# An antibody Fv against a CRISPR-associated protein

How does an antibody grip a surface where oily side chains lie among charged ones? This site, on a CRISPR-associated protein from the Bacteroidota/Chlorobiota group, asks a binder to cover nonpolar patches without stranding acids and bases away from water. All structures and binding effects here are predicted by computation, not measured in a laboratory.

Target sequence: MLLNLSNHPSSSWPEKQIQEANRLFGDIRDMPFPHIDPEASEEDIQRLSEVYKEDILAMRPQAVHIMGELTFCFQLVFKLRQVGIPCLASTTHRTTEDLPNGTKISKFEFVRFRKYDL

Starting Fv: VH: EVQLVESGGGLVQPGRSLRLSCTASGFLRNIPIISWVRQAPGKGLEWVAEIISFRAGIHTEYAESVKGRFTISRDDSKSIVYLQMNSLRTEDTALYYCTRETYYTDEEEGRYSIGMKVWGKGTTVTVSS VL: DIQMTQSPSSVSASVGDRVTITCRASQSVIHFVNWYQQKPGKAPKLLIYAASRLHSGVPSRFSGSGSGTDFTLTISSLQPEDFASYFCQQTSTQRITFGGGTKVEME

Here is the predicted structure of the unmutated complex.
Amino acid sequence: MLLNLSNHPSSSWPEKQIQEANRLFGDIRDMPFPHIDPEASEEDIQRLSEVYKEDILAMRPQAVHIMGELTFCFQLVFKLRQVGIPCLASTTHRTTEDLPNGTKISKFEFVRFRKYDL
Amino acid sequence: EVQLVESGGGLVQPGRSLRLSCTASGFLRNIPIISWVRQAPGKGLEWVAEIISFRAGIHTEYAESVKGRFTISRDDSKSIVYLQMNSLRTEDTALYYCTRETYYTDEEEGRYSIGMKVWGKGTTVTVSS
Amino acid sequence: DIQMTQSPSSVSASVGDRVTITCRASQSVIHFVNWYQQKPGKAPKLLIYAASRLHSGVPSRFSGSGSGTDFTLTISSLQPEDFASYFCQQTSTQRITFGGGTKVEME
């Protein structure tokens, strides 16, 4: 099972992304990304990431897809990798289109999952 | 250590319903994972259901043999986990245990694991005509 | 679901014997295997977690080994209190499964 910790529930993912996740991990479960208080201290982020690590371990994931606020993601990825849980992000091609009313939209094409690795 | 006590077992006819209770001796909200495991007379252990409480919500999972018939739930104010058993069958006859799963981390080995550390004494369910 | 095939179903042994119990998973469970001991009329007790790690208070005569699909529980010198049933368990997937059990009996 792939655990999706992001603001984009797996029901909103492109078919290619869902198929790749199912191929690699069997199924997908969603965990909403937490709100990160802009005034939170480094110690607050560290405590929150420890709390999320514990919740994630309870779900027994094969891997965790993590995308969101950078400082929280860094702390959580570090903690999860220490206990042998792979962490992933999605890569995309971005294209921008102009609508007839002058509005600009961005389109994203899923390319691959990429590990948080070092 | 938290203690778990099951109750609500009994003799029921096929097709009827029964609700089991698992009472924790401490605050249930400090116990993120509770499972039900059953053992038919003279048989092995069979996992039935689990309930996981985490900050973003509650997750439940069921064995295929009970999915759609059984519902696991929790009431943290009463420190109770329930197993609602509907459409009971004779093959549901067993001793039902409530268990607490605990996880362990080993950062030096890069591992984690989960085990059923705390078990109740069980409550007997007999489904018979 | 992952099937856990446990063998033997029973073994007759004497105090001091070496007893080996095996468990095979239908697909890889990495190191996510636990072992439990159950005495008649009592709830199971956790012996081994993560394939090879002794739970607190478990005697050192118990050992576990294996990874992937093939796992063993070994009792190096059987004691009178070790006559019981033993179960393997996988926790690699959300649907937990147990082996069929092994009854260790006095010869």

Numbering runs sequentially along each chain, and binder residues are marked heavy or light. Each mutant is built on the baseline, the best design so far, and compared with it.

## The heavy loops along the target helix

What would you expect from heavy I33W together with heavy R55D? Expect much weaker binding, so the starting design stays the baseline.

Heavy Ile33 rests on target Ala58, while heavy Arg55 lies against target Val51 and makes a backbone hydrogen bond to target Asp55. The mutant cannot be placed reliably. Tryptophan may crowd the helix, or the new aspartate may repel target Asp55, but the two effects cannot be separated.

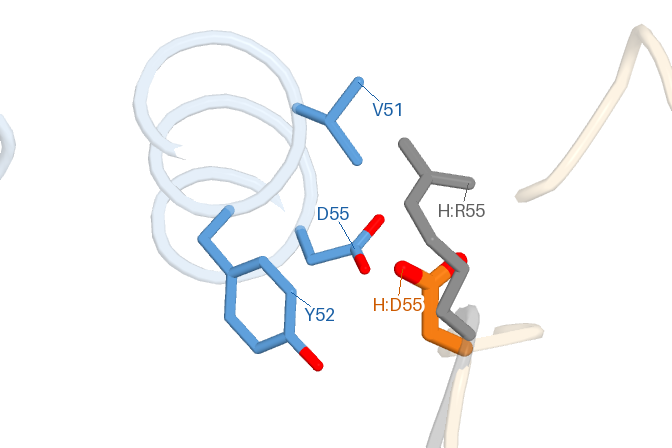
Heavy R55D is overlaid on the baseline pose near target Val51, Tyr52 and Asp55, with the old side chain gray, the new one orange and target residues blue. Each close-up shows one of several predicted models, with close polar atoms joined by dashes; only those that persist from model to model count as bonds in the text.

Does heavy Y103I leave binding better or worse than the baseline? Far better, by prediction, and this mutant becomes the baseline.

Heavy Tyr103 sits against target Glu54 and Leu57. Isoleucine keeps both contacts and adds target Ala58, suggesting that a compact, branched hydrocarbon fits this helix face more closely than a long, flat ring.

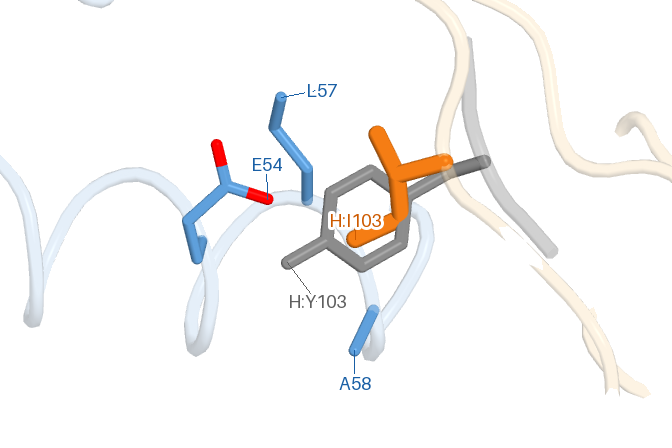
Heavy Y103I is shown with target Glu54, Leu57 and Ala58.

Is it true that heavy I52N with heavy R111S strengthens binding? No, predicted binding gets much weaker, and neither mutation is kept.

Heavy Ile52 covers target Ala58 and Met59, whereas heavy Arg111 only grazes target Gln82, Val83 and Gly84. No dependable structure emerges for the mutant complex. A polar amide probably suits the nonpolar patch poorly, though either mutation could be responsible.

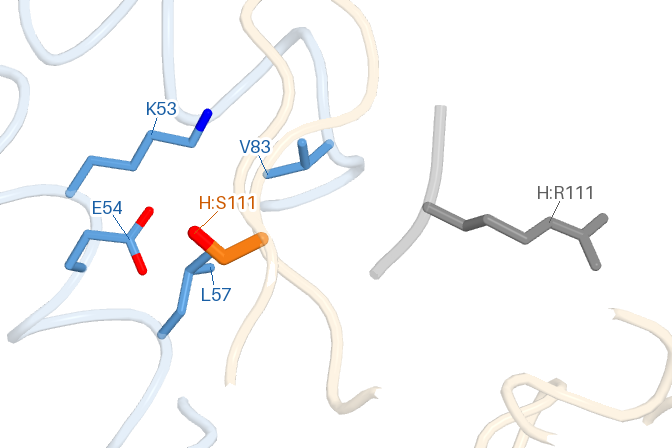
Heavy R111S is overlaid on the baseline pose with target Lys53, Glu54, Leu57 and Val83.

Is heavy R55N with heavy E107H bad news for binding? No, the prediction is about neutral, and the baseline stands.

Heavy Asn55 retains target Val51 and the backbone hydrogen bond to target Asp55 but lets go of target Tyr52. Heavy His107 gives up glutamate's salt bridge to target Lys53. Elsewhere, light Gln94 replaces heavy Ile52 against target Met59, and heavy Ala56 leaves target Pro32. The salt bridge appears dispensable in this combination.

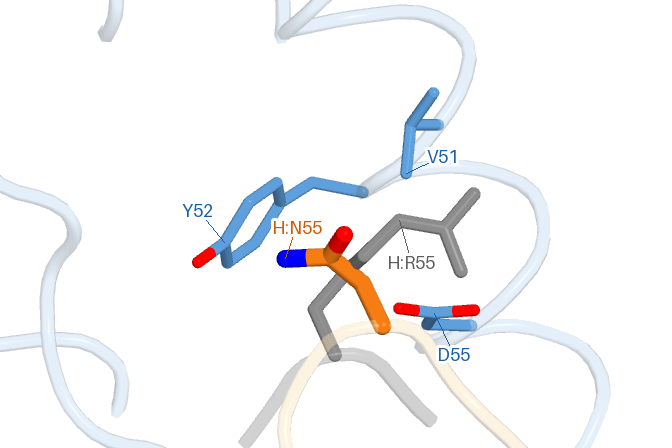
Heavy R55N is shown with target Val51, Tyr52 and Asp55.

Does heavy I103H improve recognition of the target? No, modelled recognition worsens sharply, so isoleucine stays.

Histidine still touches target Leu57 and forms a hydrogen bond to target Glu54, but it loses target Ala58. Heavy Tyr112 also gains hydrogen bonds to the target backbone. These polar gains apparently cannot replace a close nonpolar fit, perhaps because each competes with bonding to water.

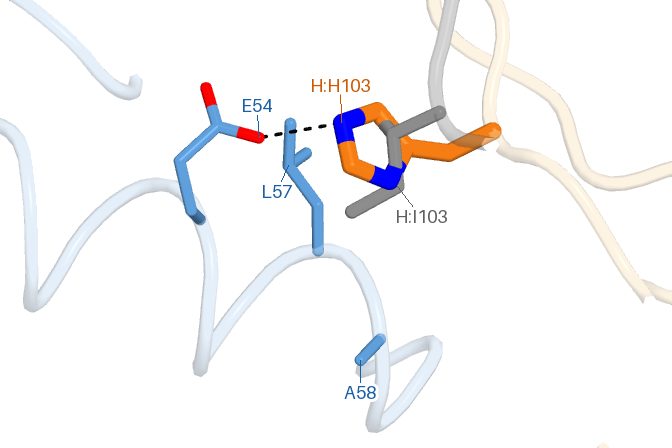
Heavy I103H is shown with target Glu54, Leu57 and Ala58.

Should you expect heavy R55Y to boost binding? No, expect little change, and the baseline keeps its arginine.

Tyrosine preserves the contacts with target Val51, Tyr52 and Asp55 and reaches target Leu48 as well. As in the mutant with heavy Asn55, heavy Ile52 and Ala56 each lose a contact while light Gln94 gains one. The position may be tolerant because its hydrogen bond uses the backbone.

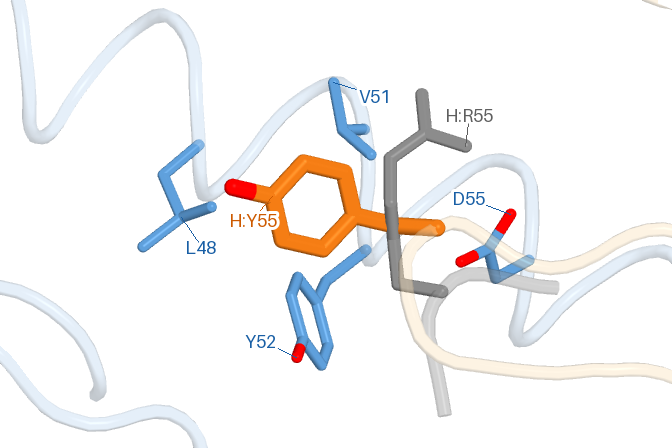
Heavy R55Y is shown with target Leu48, Val51, Tyr52 and Asp55.

## Around target Ala58 and out to the rim

What should happen if heavy I33W is paired with heavy E107N? Weaker binding is predicted, and the pair is dropped.

Tryptophan keeps isoleucine's contact with target Ala58 and extends to target Arg60. Asparagine loses the salt bridge to target Lys53 and only brushes target Gln82 and Val83. Heavy Ile52, Phe54 and His59 each shed a contact, with heavy Phe54 moving onto target Ala58. The large ring may be jostling CDR-H2, although its effect is not isolated.

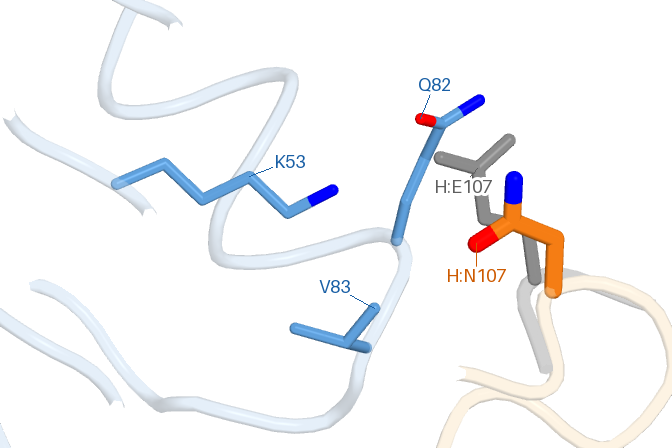
Heavy E107N is shown with target Lys53, Gln82 and Val83.

Is binding better or worse with heavy I103F? Far worse in the model, so the baseline is unchanged.

Phenylalanine touches target Leu57 and Ala58 but loses target Glu54. Heavy Ile52 also comes off target Met59, and heavy Ile114 off target Ala58. Being nonpolar seems insufficient: tyrosine, histidine and phenylalanine all trail isoleucine badly, which points to a poor fit for rings.

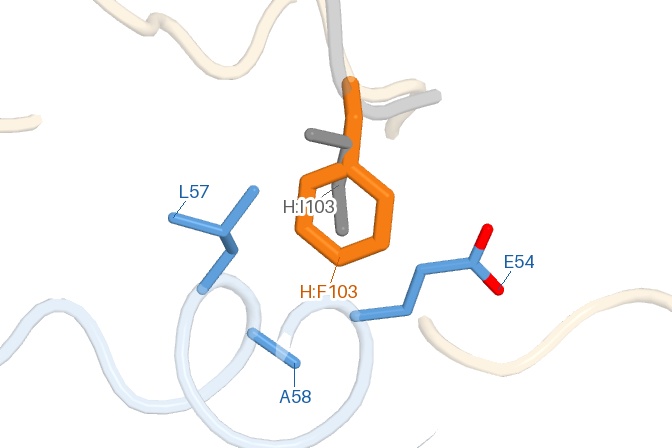
Heavy I103F is shown with target Glu54, Leu57 and Ala58.

True or false: heavy R111A strengthens binding? False; computed binding falls steeply, and arginine is retained.

Heavy Arg111 merely skims target Gln82, Val83 and Gly84, yet the alanine mutant has no reliable placement. The contacts do not explain this loss. A larger side chain might help CDR-H3 hold its shape.

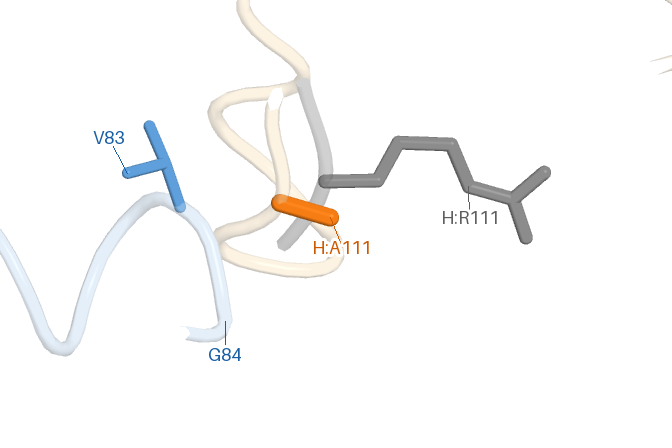
Heavy R111A is overlaid on the baseline pose near target Val83 and Gly84.

Does binding suffer under heavy F54L with heavy R55P? No, it is predicted to stay about level, and the baseline remains.

Leucine trades phenylalanine's contact with target Met31 for target Met59 while staying against target Asp55. Proline, which has no backbone NH, loses the hydrogen bond to that aspartate, along with target Val51 and Tyr52. Heavy His59 and Ala56 lose contacts too. Why so much loss costs so little is unclear, though one mutation may offset the other.

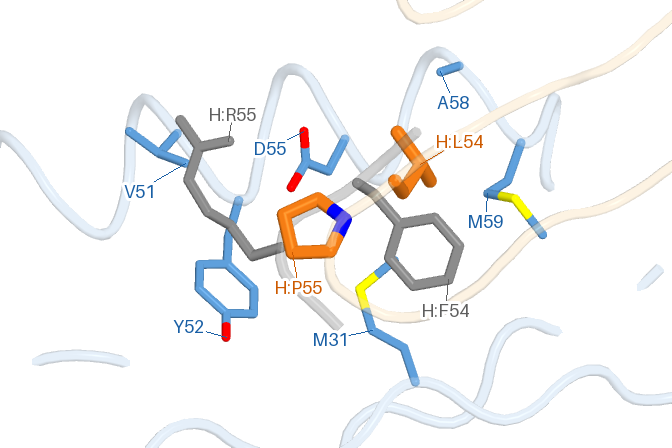
Heavy F54L and R55P are shown with target Met31, Val51, Tyr52, Asp55, Ala58 and Met59.

Does heavy I103T confer better recognition? No, predicted recognition worsens, and isoleucine carries on.

Threonine holds target Leu57 but loses target Glu54 and Ala58. It branches near the backbone as isoleucine does, which may be why it costs less than the rings. Being shorter and more polar, it probably covers the patch less well.

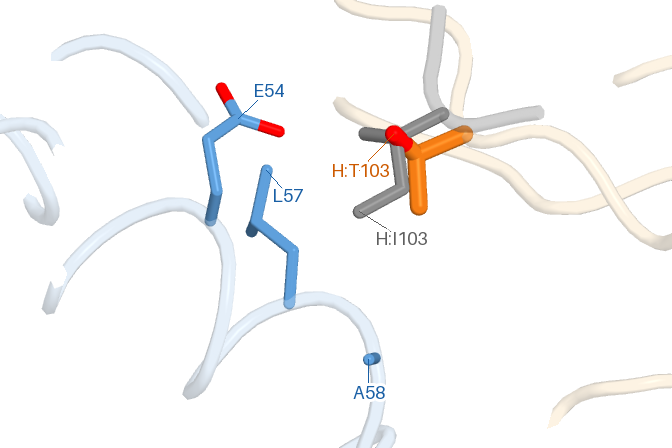
Heavy I103T is shown with target Glu54, Leu57 and Ala58.

## The charged borders of the site

Would you expect a boost from heavy F54L, heavy K117D and light S92K together? Yes, a boost is predicted, and all three enter the baseline.

Heavy Leu54 again swaps target Met31 for Met59. Heavy position 117 has no steady target contact before or after, and light position 92 only grazes target Arg60 either way. Heavy Ile52 and Ile114 each lose a contact. The contacts offer no clear explanation, and no single mutation can take the credit.

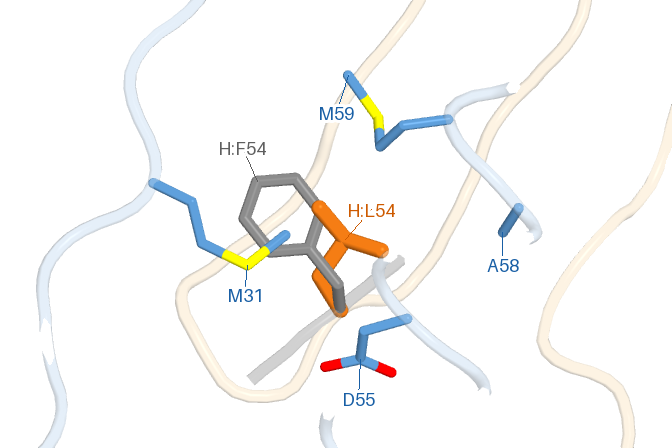
Heavy F54L is shown with target Met31, Asp55, Ala58 and Met59.

What would you expect of heavy P32K combined with heavy E107L? Expect stronger binding, with both mutations joining the baseline.

Heavy Pro32 has no steady contact, but lysine lies against target Glu54 and forms a salt bridge with target Asp55. Heavy Leu107 stays on target Gln82 while giving up the bridge to target Lys53, and light Gln94 settles against target Met59 and Arg60. A positive charge beside two acids is a plausible source of the gain, though leucine may contribute.

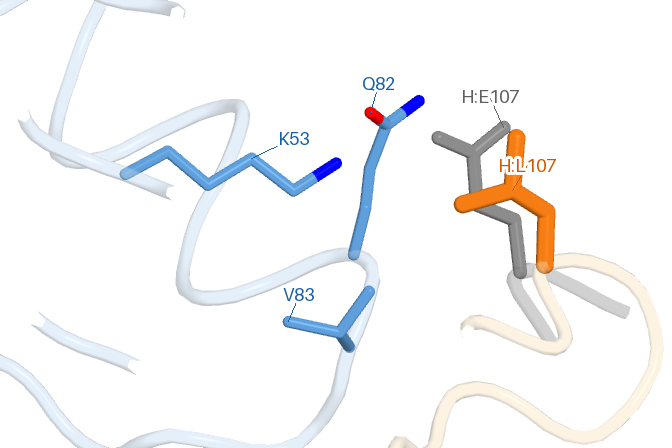
Heavy E107L is shown with target Lys53, Gln82 and Val83.

With heavy R111L, does the Fv hold the target more tightly or more loosely? Neither; predicted binding looks about equal, and the baseline stays as it is.

Like arginine, leucine just brushes target Gln82 and Val83. Set beside the alanine result, this suggests that size matters more than charge here, although the baselines differ.

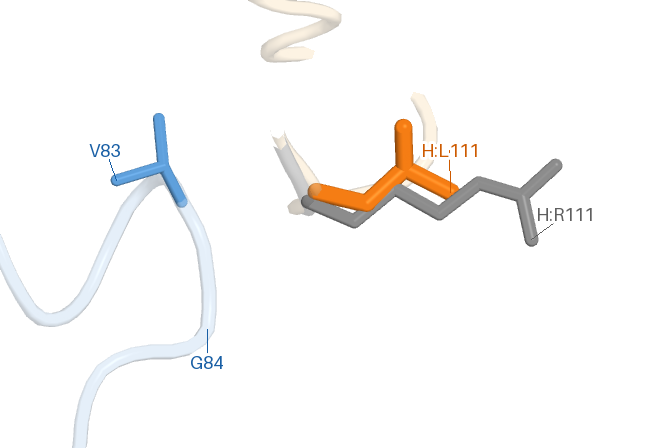
Heavy R111L is shown with target Val83 and Gly84.

Is it true that heavy A56I, R111Y and I114W together strengthen binding? No, modelled binding weakens, and none is kept.

Heavy Ile56 reaches target Met31, where alanine only grazes the target, and heavy Tyr111 stays peripheral. Heavy Trp114 keeps isoleucine's contact with target Arg60, adds target Leu57 and Ala58, and hydrogen-bonds to that leucine's backbone. Meanwhile, heavy Ile103 loses target Ala58. Tryptophan may be displacing a better-fitting neighbor, but any of the three mutations could contribute.

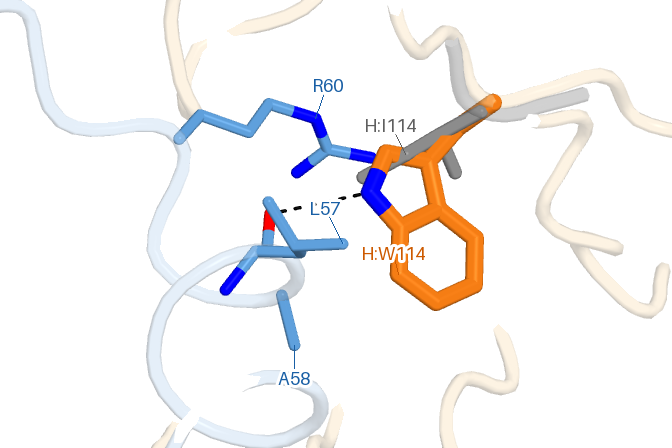
Heavy I114W is shown with target Leu57, Ala58 and Arg60.

## The whole interface

The best design carries heavy P32K, F54L, Y103I, E107L and K117D with light S92K. Its interface is confidently modelled, and it is predicted to bind far better than the start.

Its sequence: VH: EVQLVESGGGLVQPGRSLRLSCTASGFLRNIKIISWVRQAPGKGLEWVAEIISLRAGIHTEYAESVKGRFTISRDDSKSIVYLQMNSLRTEDTALYYCTRETIYTDLEEGRYSIGMDVWGKGTTVTVSS VL: DIQMTQSPSSVSASVGDRVTITCRASQSVIHFVNWYQQKPGKAPKLLIYAASRLHSGVPSRFSGSGSGTDFTLTISSLQPEDFASYFCQQTKTQRITFGGGTKVEME

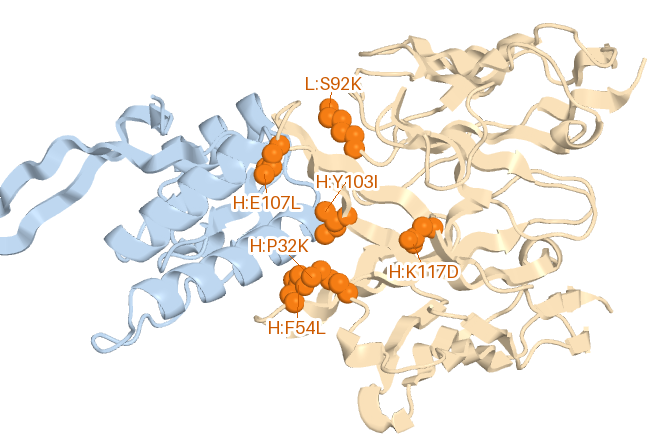
The whole complex shows the target in pale blue and the binder in pale orange, with side chains that differ from the start as orange spheres.

What does this target want from a binder? The predictions favor branched, nonpolar side chains over target Leu57, Ala58 and Met59. Heavy Ile103 has the clearest support, with heavy Ile33, Ile52 and Leu54 completing the patch and heavy Tyr112 spanning target Leu57 and Ile85. Around this core, the favored design pairs opposite charges: heavy Lys32 with target Asp55, heavy Glu50 and Glu101 with target Arg60, and heavy Glu61 with target Arg29.

Heavy position 55 accepts varied side chains, and heavy position 107 can do without its salt bridge. The predictions disfavor rings or polar groups at heavy 103 and a very small side chain at heavy 111. Tryptophan at heavy 33 or 114, asparagine at heavy 52 and aspartate at heavy 55 also warrant caution, although each appears only alongside other mutations.